Interviewer: What is the target, and where is the site?

Designer: It is a CS domain-containing protein from seed plants, possibly just one domain of it. The site is a patch of strands bordered by loops and a short helical stretch. Every structure and binding effect we discuss is computed, not measured.

Interviewer: The target sequence is MAEKLAPEKRHSFLHNGQKVFEWDQTLDEVNMYINLPPNVHSKQFYCKIQSKHLELGIKGNPPYLNHDLTCPVKTDSSFWTLEDDIMHITLQKRDKGQTWASPIVGQGQLDPYATDLEQKRLMLQRFQEEIAINIEIVKNRVTLTHIPNVGHVTLL

The starting design, a 63-residue minibinder, is QPSPEDLRRVRRAIARARDEDDEDAPVIIEPGKGETSSDIRAALRPVAEEEGGRQRPVIIRSQ

Folding the sequences together gives this model.
Amino acid sequence: MAEKLAPEKRHSFLHNGQKVFEWDQTLDEVNMYINLPPNVHSKQFYCKIQSKHLELGIKGNPPYLNHDLTCPVKTDSSFWTLEDDIMHITLQKRDKGQTWASPIVGQGQLDPYATDLEQKRLMLQRFQEEIAINIEIVKNRVTLTHIPNVGHVTLL
Amino acid sequence: QPSPEDLRRVRRAIARARDEDDEDAPVIIEPGKGETSSDIRAALRPVAEEEGGRQRPVIIRSQ
């Protein structure tokens, strides 16, 4: 059984020395974490996830973020949650093989070295998942069509 | 992989929110014994797809 790598450290986007959001990503998802003011009732927060756009803030106020996403997401399966004054946004990548250098165009951008490391990390994770799938296929061996004169392998 | 119990809890919370007269009524989820907010978010992934992208506030209330 393959063990998961140590948890990835979240990336931070700072503006004028203040953290605007943190983010990380997996093969399938981009996560954003936003610290919220503690004196605002949870019902006053909103988050609108569109295929290529994200808007969020406090109802009746100018938006805190109102910007284009780096790549398209699947709105049907993207969602957001509130817990302990943190808004956690989970964006489902439309292209699940694509590594994002930032969650928002021009914001949270990884430098080229960090982007390269991120790509390598996700490529390794993909390779490990492919290995785990192959191990599971072998362990759960299902009768495959066997042709006595010719070897036959059915890939799943 | 979310457990069947986690999935049921999330679905029930969404159903309760949908019964409200307010389309913006939050979905309130309290993790069960031994569940984490990560477990709840894992259950939200497939259920969000089933609900057709409705983006109500989802509040995870820790005990």

How do they fit together?

Designer: In the model, the binder's second helix lies over target Phe79, and its second strand pairs with the backbone of target Leu82. Binder Asp22 and Asp24 form salt bridges with target Lys43 and Lys59.

Interviewer: With the swap L44N, would you predict a stronger or weaker binder?

Designer: Much weaker. Binder Leu44, in the second helix, rests on target Phe79, and with asparagine there is no reliable bound pose. A small polar amide is probably poor cover for an aromatic ring.

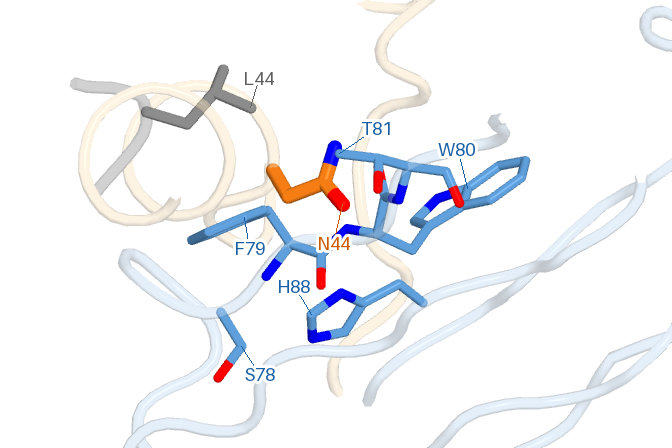
L44N laid onto the earlier pose near target Phe79, with the old side chain gray, the new one orange and target residues blue. Here and below, any dashes link polar atoms that lie close in one sampled model; the text goes by what most predictions agree on, which may be fewer bonds.

Interviewer: Can you tell me whether L44I/Q55D improves or worsens predicted binding?

Designer: Neither; it looks neutral. Binder Ile44 still covers target Phe79, suggesting that another aliphatic residue can serve. In the binder's loop, Gln55 touches target Ile49 and hydrogen bonds to its backbone, whereas Asp55 only grazes target Trp80. The starting design remains the current lead.

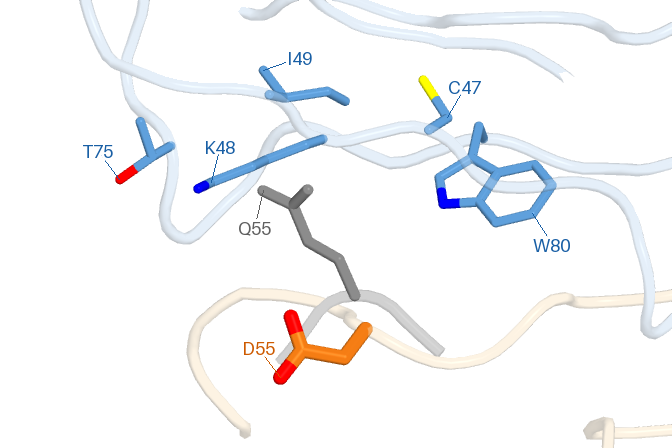
Q55D with target Ile49 and Trp80.

Interviewer: So if I introduce L44Y/I60Q, does predicted binding go down?

Designer: Yes, it drops. Binder Tyr44 still meets target Phe79. On the binder's strand, Gln60 keeps the backbone pairing but trades isoleucine's packing against target Thr81 and Glu83 for a hydrogen bond to Glu83. That may be a poor trade, though the tyrosine could also contribute.

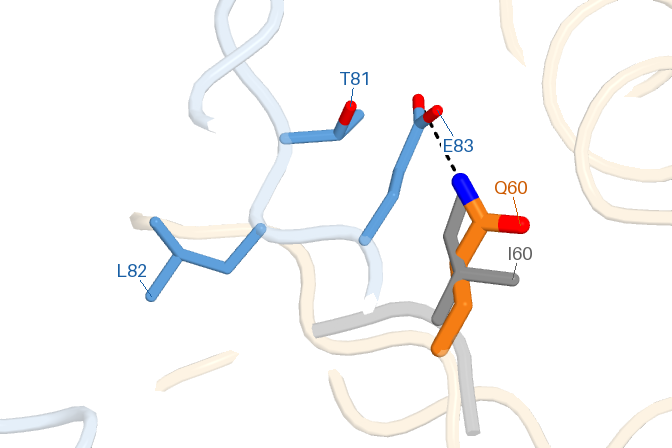
I60Q with target Thr81, Leu82 and Glu83.

Interviewer: Suppose I say I59V/I60E would impair recognition of the target. True?

Designer: True, and severely: the prediction gives no dependable pose. Binder Ile59 normally contacts target Ser42 and Leu82, while Ile60 lies against target Thr81 and Glu83. Glu60 might repel that acidic neighbor, but this round cannot separate the swaps.

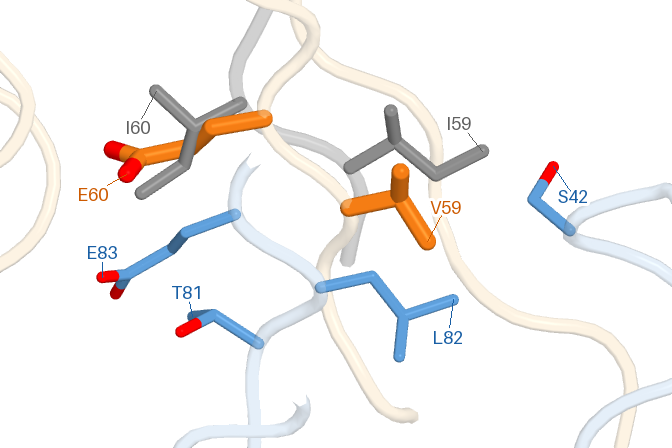
I59V/I60E with target Ser42, Thr81, Leu82 and Glu83.

Interviewer: Does D22E/R45D undermine what the current lead does well in the model?

Designer: Yes, badly, and no convincing complex emerges. Both positions hold salt bridges in the lead, binder Asp22 with target Lys43 and binder Arg45 with target Glu29. Asp45 would put like charges together and probably cover target Phe79 less well than arginine. The longer Glu22 may share the blame.

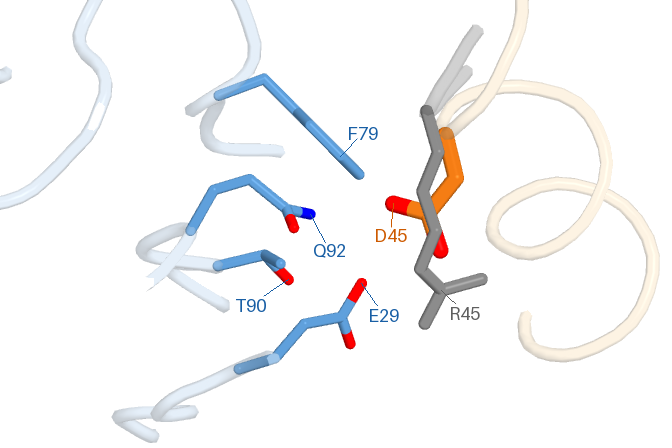
R45D with target Glu29, Phe79 and Gln92.

Interviewer: Does I59V alone compromise predicted binding relative to the current lead?

Designer: No, it's an improvement, and it becomes the lead. Binder Val59 keeps target Leu82 and lets go of Ser42, while hydrogen bonds to target Asp76 and Glu83 disappear elsewhere. Those losses don't explain a gain; perhaps the smaller strand-favoring residue fits more easily. This also points to I60E as the likely trouble in the earlier pair.

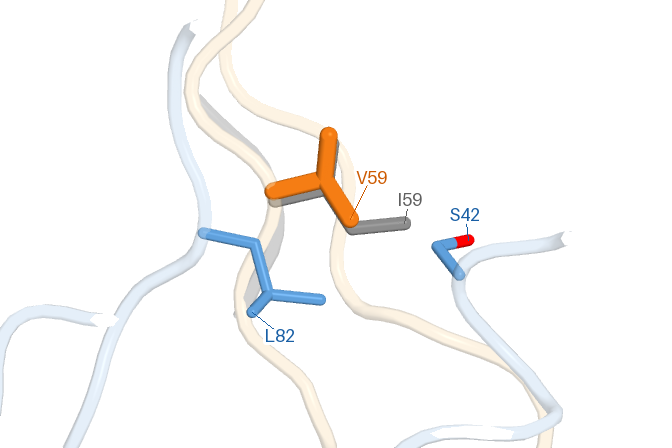
I59V with target Ser42 and Leu82.

Interviewer: Would R45Q/R56F give a stronger or weaker binder in the predictions?

Designer: Weaker. Binder Gln45 retains target Phe79 but loses arginine's bridge to Glu29 and its contact with Gln92. Binder loop position 56 only brushes target Trp80 with either residue. Polar glutamine may offer too little in return, though R56F isn't cleared.

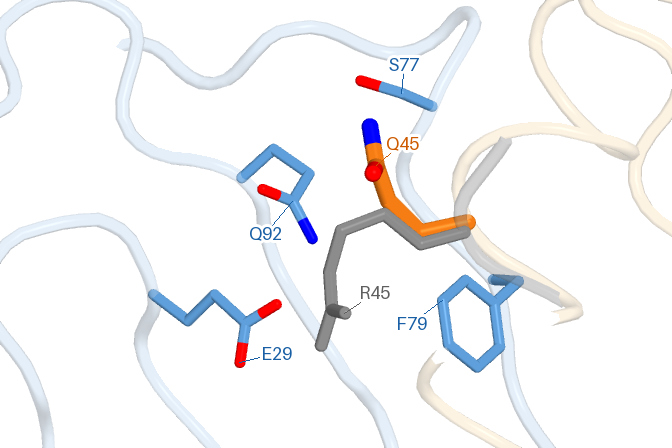
R45Q with target Glu29, Phe79 and Gln92.

Interviewer: Is E49K/P57Y expected to improve or worsen binding?

Designer: Worsen it. Binder Lys49, in the helix, still touches target Ser77 but lacks the backbone hydrogen bond that Glu49 makes with target Asp76 in the lead. Binder Tyr57 sits against target Trp80, as proline does. The lost bond or a more flexible loop could be responsible.

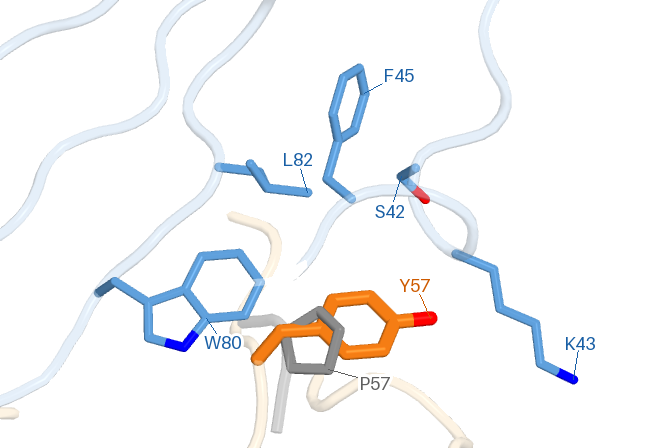
P57Y with target Ser42, Trp80 and Leu82.

Interviewer: If I introduce S38D/E49Y, does computed binding go down?

Designer: No, it goes up, and both swaps join the lead. Binder Tyr49 preserves the backbone bond to target Asp76 and packs against that residue instead of Ser77. Removing a negative charge near an aspartate plausibly helps. Binder helix position 38 has no lasting target contact either way, but an indirect benefit remains possible.

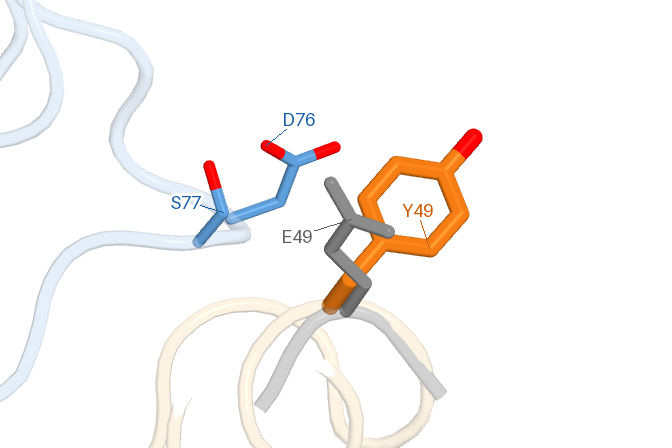
E49Y with target Asp76 and Ser77.

Interviewer: My claim is that P26F would impair recognition. True?

Designer: True, predicted recognition suffers greatly. Binder Pro26, in a loop, just skims target Ser42 and Lys43. Phenylalanine presses on both and on Leu82, and binder Gln55 gains contacts, but the salt bridges from binder Asp22 and Asp24 vanish. The bulky ring may displace their loop.

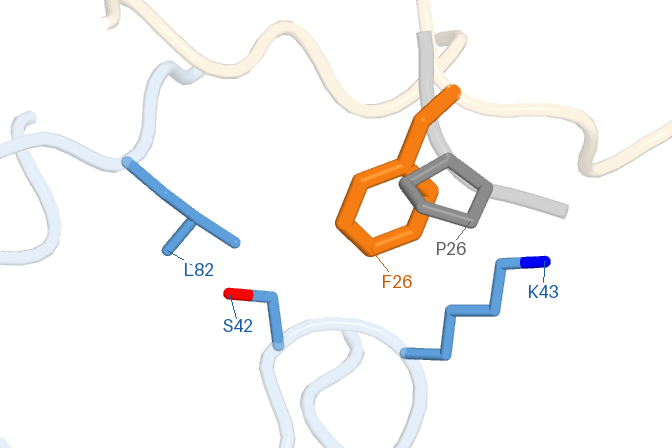
P26F with target Ser42, Lys43 and Leu82.

Interviewer: Does P57S undermine the current lead's modelled binding?

Designer: Yes, it does. Binder Ser57 still touches target Trp80, so the contacts alone don't explain it. Since the variant with tyrosine also falls behind, I suspect proline's rigid ring shapes the loop leading into the binder's strand.

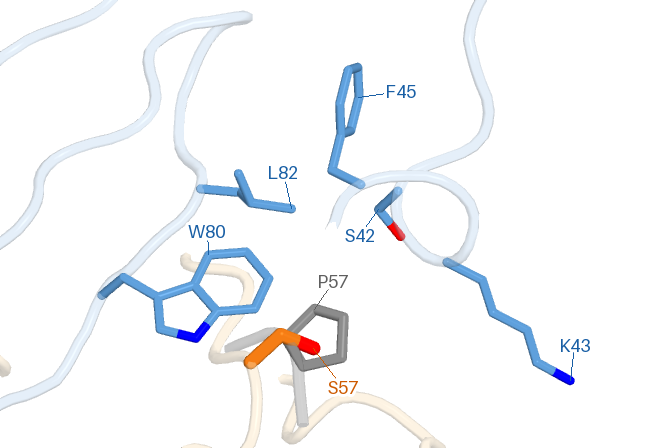
P57S with target Ser42, Phe45 and Trp80.

Interviewer: Does A48L compromise predicted binding?

Designer: No, it roughly matches the lead, which stays unchanged. Binder Ala48, in the helix, contacts target Ser77 and Phe79, while leucine contacts only Phe79. Binder Arg41 and Ser62 pick up hydrogen bonds without a net gain. There seems to be room for bulk here, but little reward.

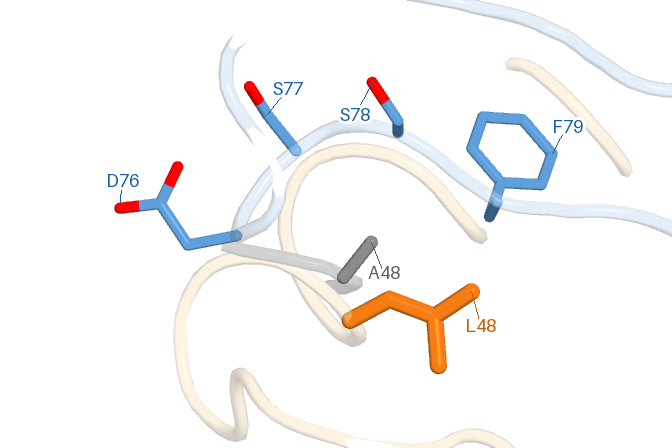
A48L with target Ser77 and Phe79.

Interviewer: With I60K/S62N, would you expect a stronger or weaker binder?

Designer: Far weaker, with no trustworthy pose. In the lead, binder Ile60 packs against target Thr81 and Glu83, and Ser62 hardly reaches target Glu83 and Asp84. Lysine might seem suited to those acids, yet variants with glutamine, glutamate or lysine at 60 all lose ground. Each carries a second swap, but together they suggest a need for nonpolar packing.

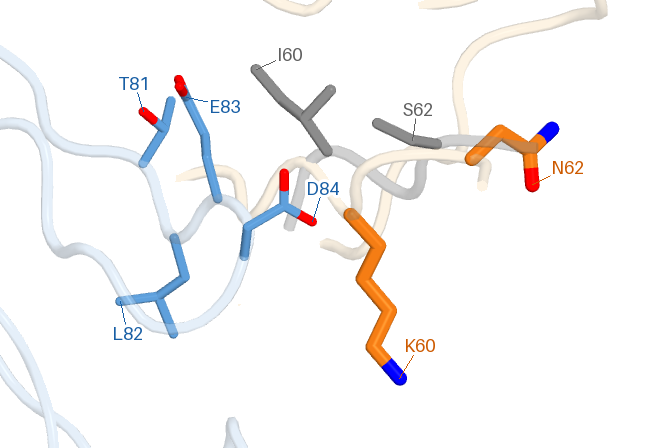
I60K/S62N with target Thr81, Leu82, Glu83 and Asp84.

Interviewer: Does the reversal V59I improve or worsen modelled binding?

Designer: It worsens it. Binder Ile59 regains target Ser42 and binder Gln55 adds contacts, but the bridges to target Lys43 and Lys59 break, as with P26F. The starting design holds those bridges with isoleucine, so that loss seems to depend on context. Still, both direct comparisons favor valine.

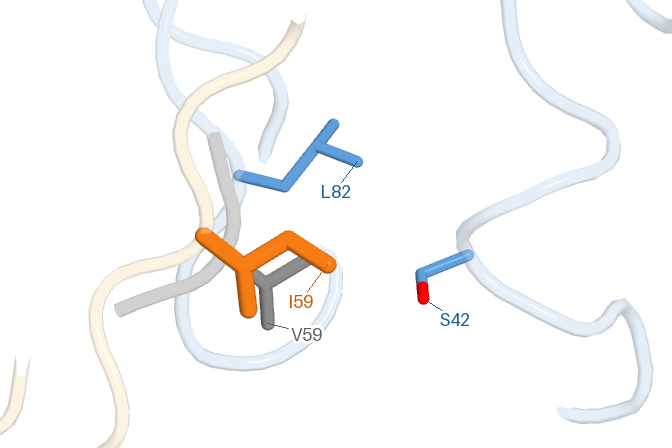
V59I with target Ser42 and Leu82.

Interviewer: So if I introduce R45I/V58I, does predicted binding fall?

Designer: No, it rises, and this becomes the lead. Binder Ile45 keeps target Phe79 while giving up Glu29 and Gln92, and binder Arg41 loses a hydrogen bond to target Thr81. On the binder's strand, Ile58 retains valine's packing on Thr81 and backbone pairing with Leu82. Better nonpolar coverage may be the reason, though neither swap is isolated. The Glu29 bridge appears dispensable.

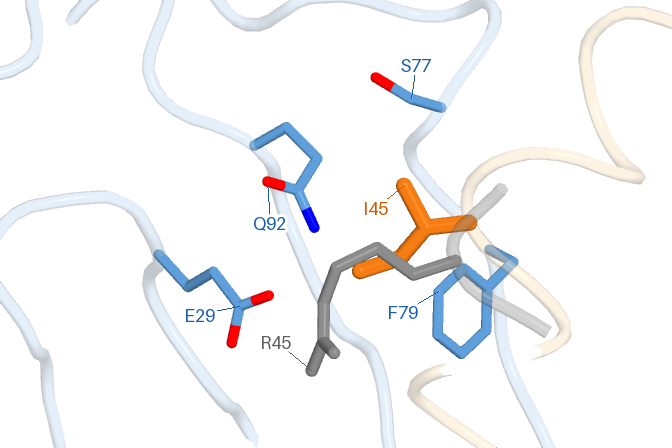
R45I with target Glu29, Phe79 and Gln92.

Interviewer: Say I claim Q55D/P57S would impair recognition. True?

Designer: True, according to the prediction, so the lead stands. Binder Gln55 now packs against target Phe79 and Trp80 and hydrogen bonds to the Trp80 backbone, whereas aspartate holds no stable contact. Binder Ser57 keeps Trp80 and turns proline's packing on target Ser42 into a hydrogen bond to its backbone. P57S alone sets back an earlier lead, so Q55D's share is uncertain.

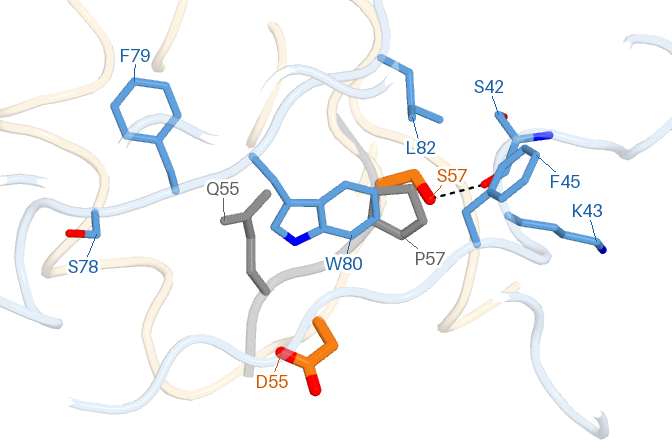
Q55D/P57S with target Ser42, Phe79 and Trp80.

Interviewer: Which design comes out best overall?

Designer: The one carrying S38D/R45I/E49Y/V58I/I59V. It is predicted to bind far better than the start, with a confidently modelled interface.

Its sequence is QPSPEDLRRVRRAIARARDEDDEDAPVIIEPGKGETSDDIRAALIPVAYEEGGRQRPIVIRSQ

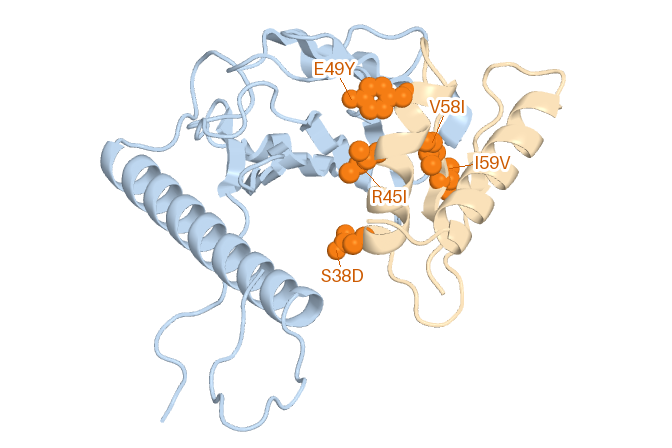
The whole final complex, with the target pale blue, the binder pale orange and side chains that differ from the start as orange spheres.

Interviewer: What does this target want from a binder?

Designer: The predictions favor nonpolar cover for target Phe79, from leucine or isoleucine at binder 44 and isoleucine at 45. They favor a strand paired with target Leu82, carrying binder Ile58, the smaller Val59 and Ile60. Proline is preferred at binder 57, against target Trp80, and tyrosine suits binder 49, beside target Asp76, though the evidence for 45, 49 and 58 comes from paired swaps.

Around that core, the best model keeps binder Asp22 and Asp24 bridged to target Lys43 and Lys59, binder Arg41 against target Phe79, Glu83 and His88, and binder Gln55 on target Trp80. The predictions argue against asparagine at binder 44, a bulky ring at 26 and, less certainly, acidic or amide residues at 45 and polar or charged ones at 60. Extra contacts alone don't ensure a predicted gain, especially when the salt bridges to the target's lysines are lost.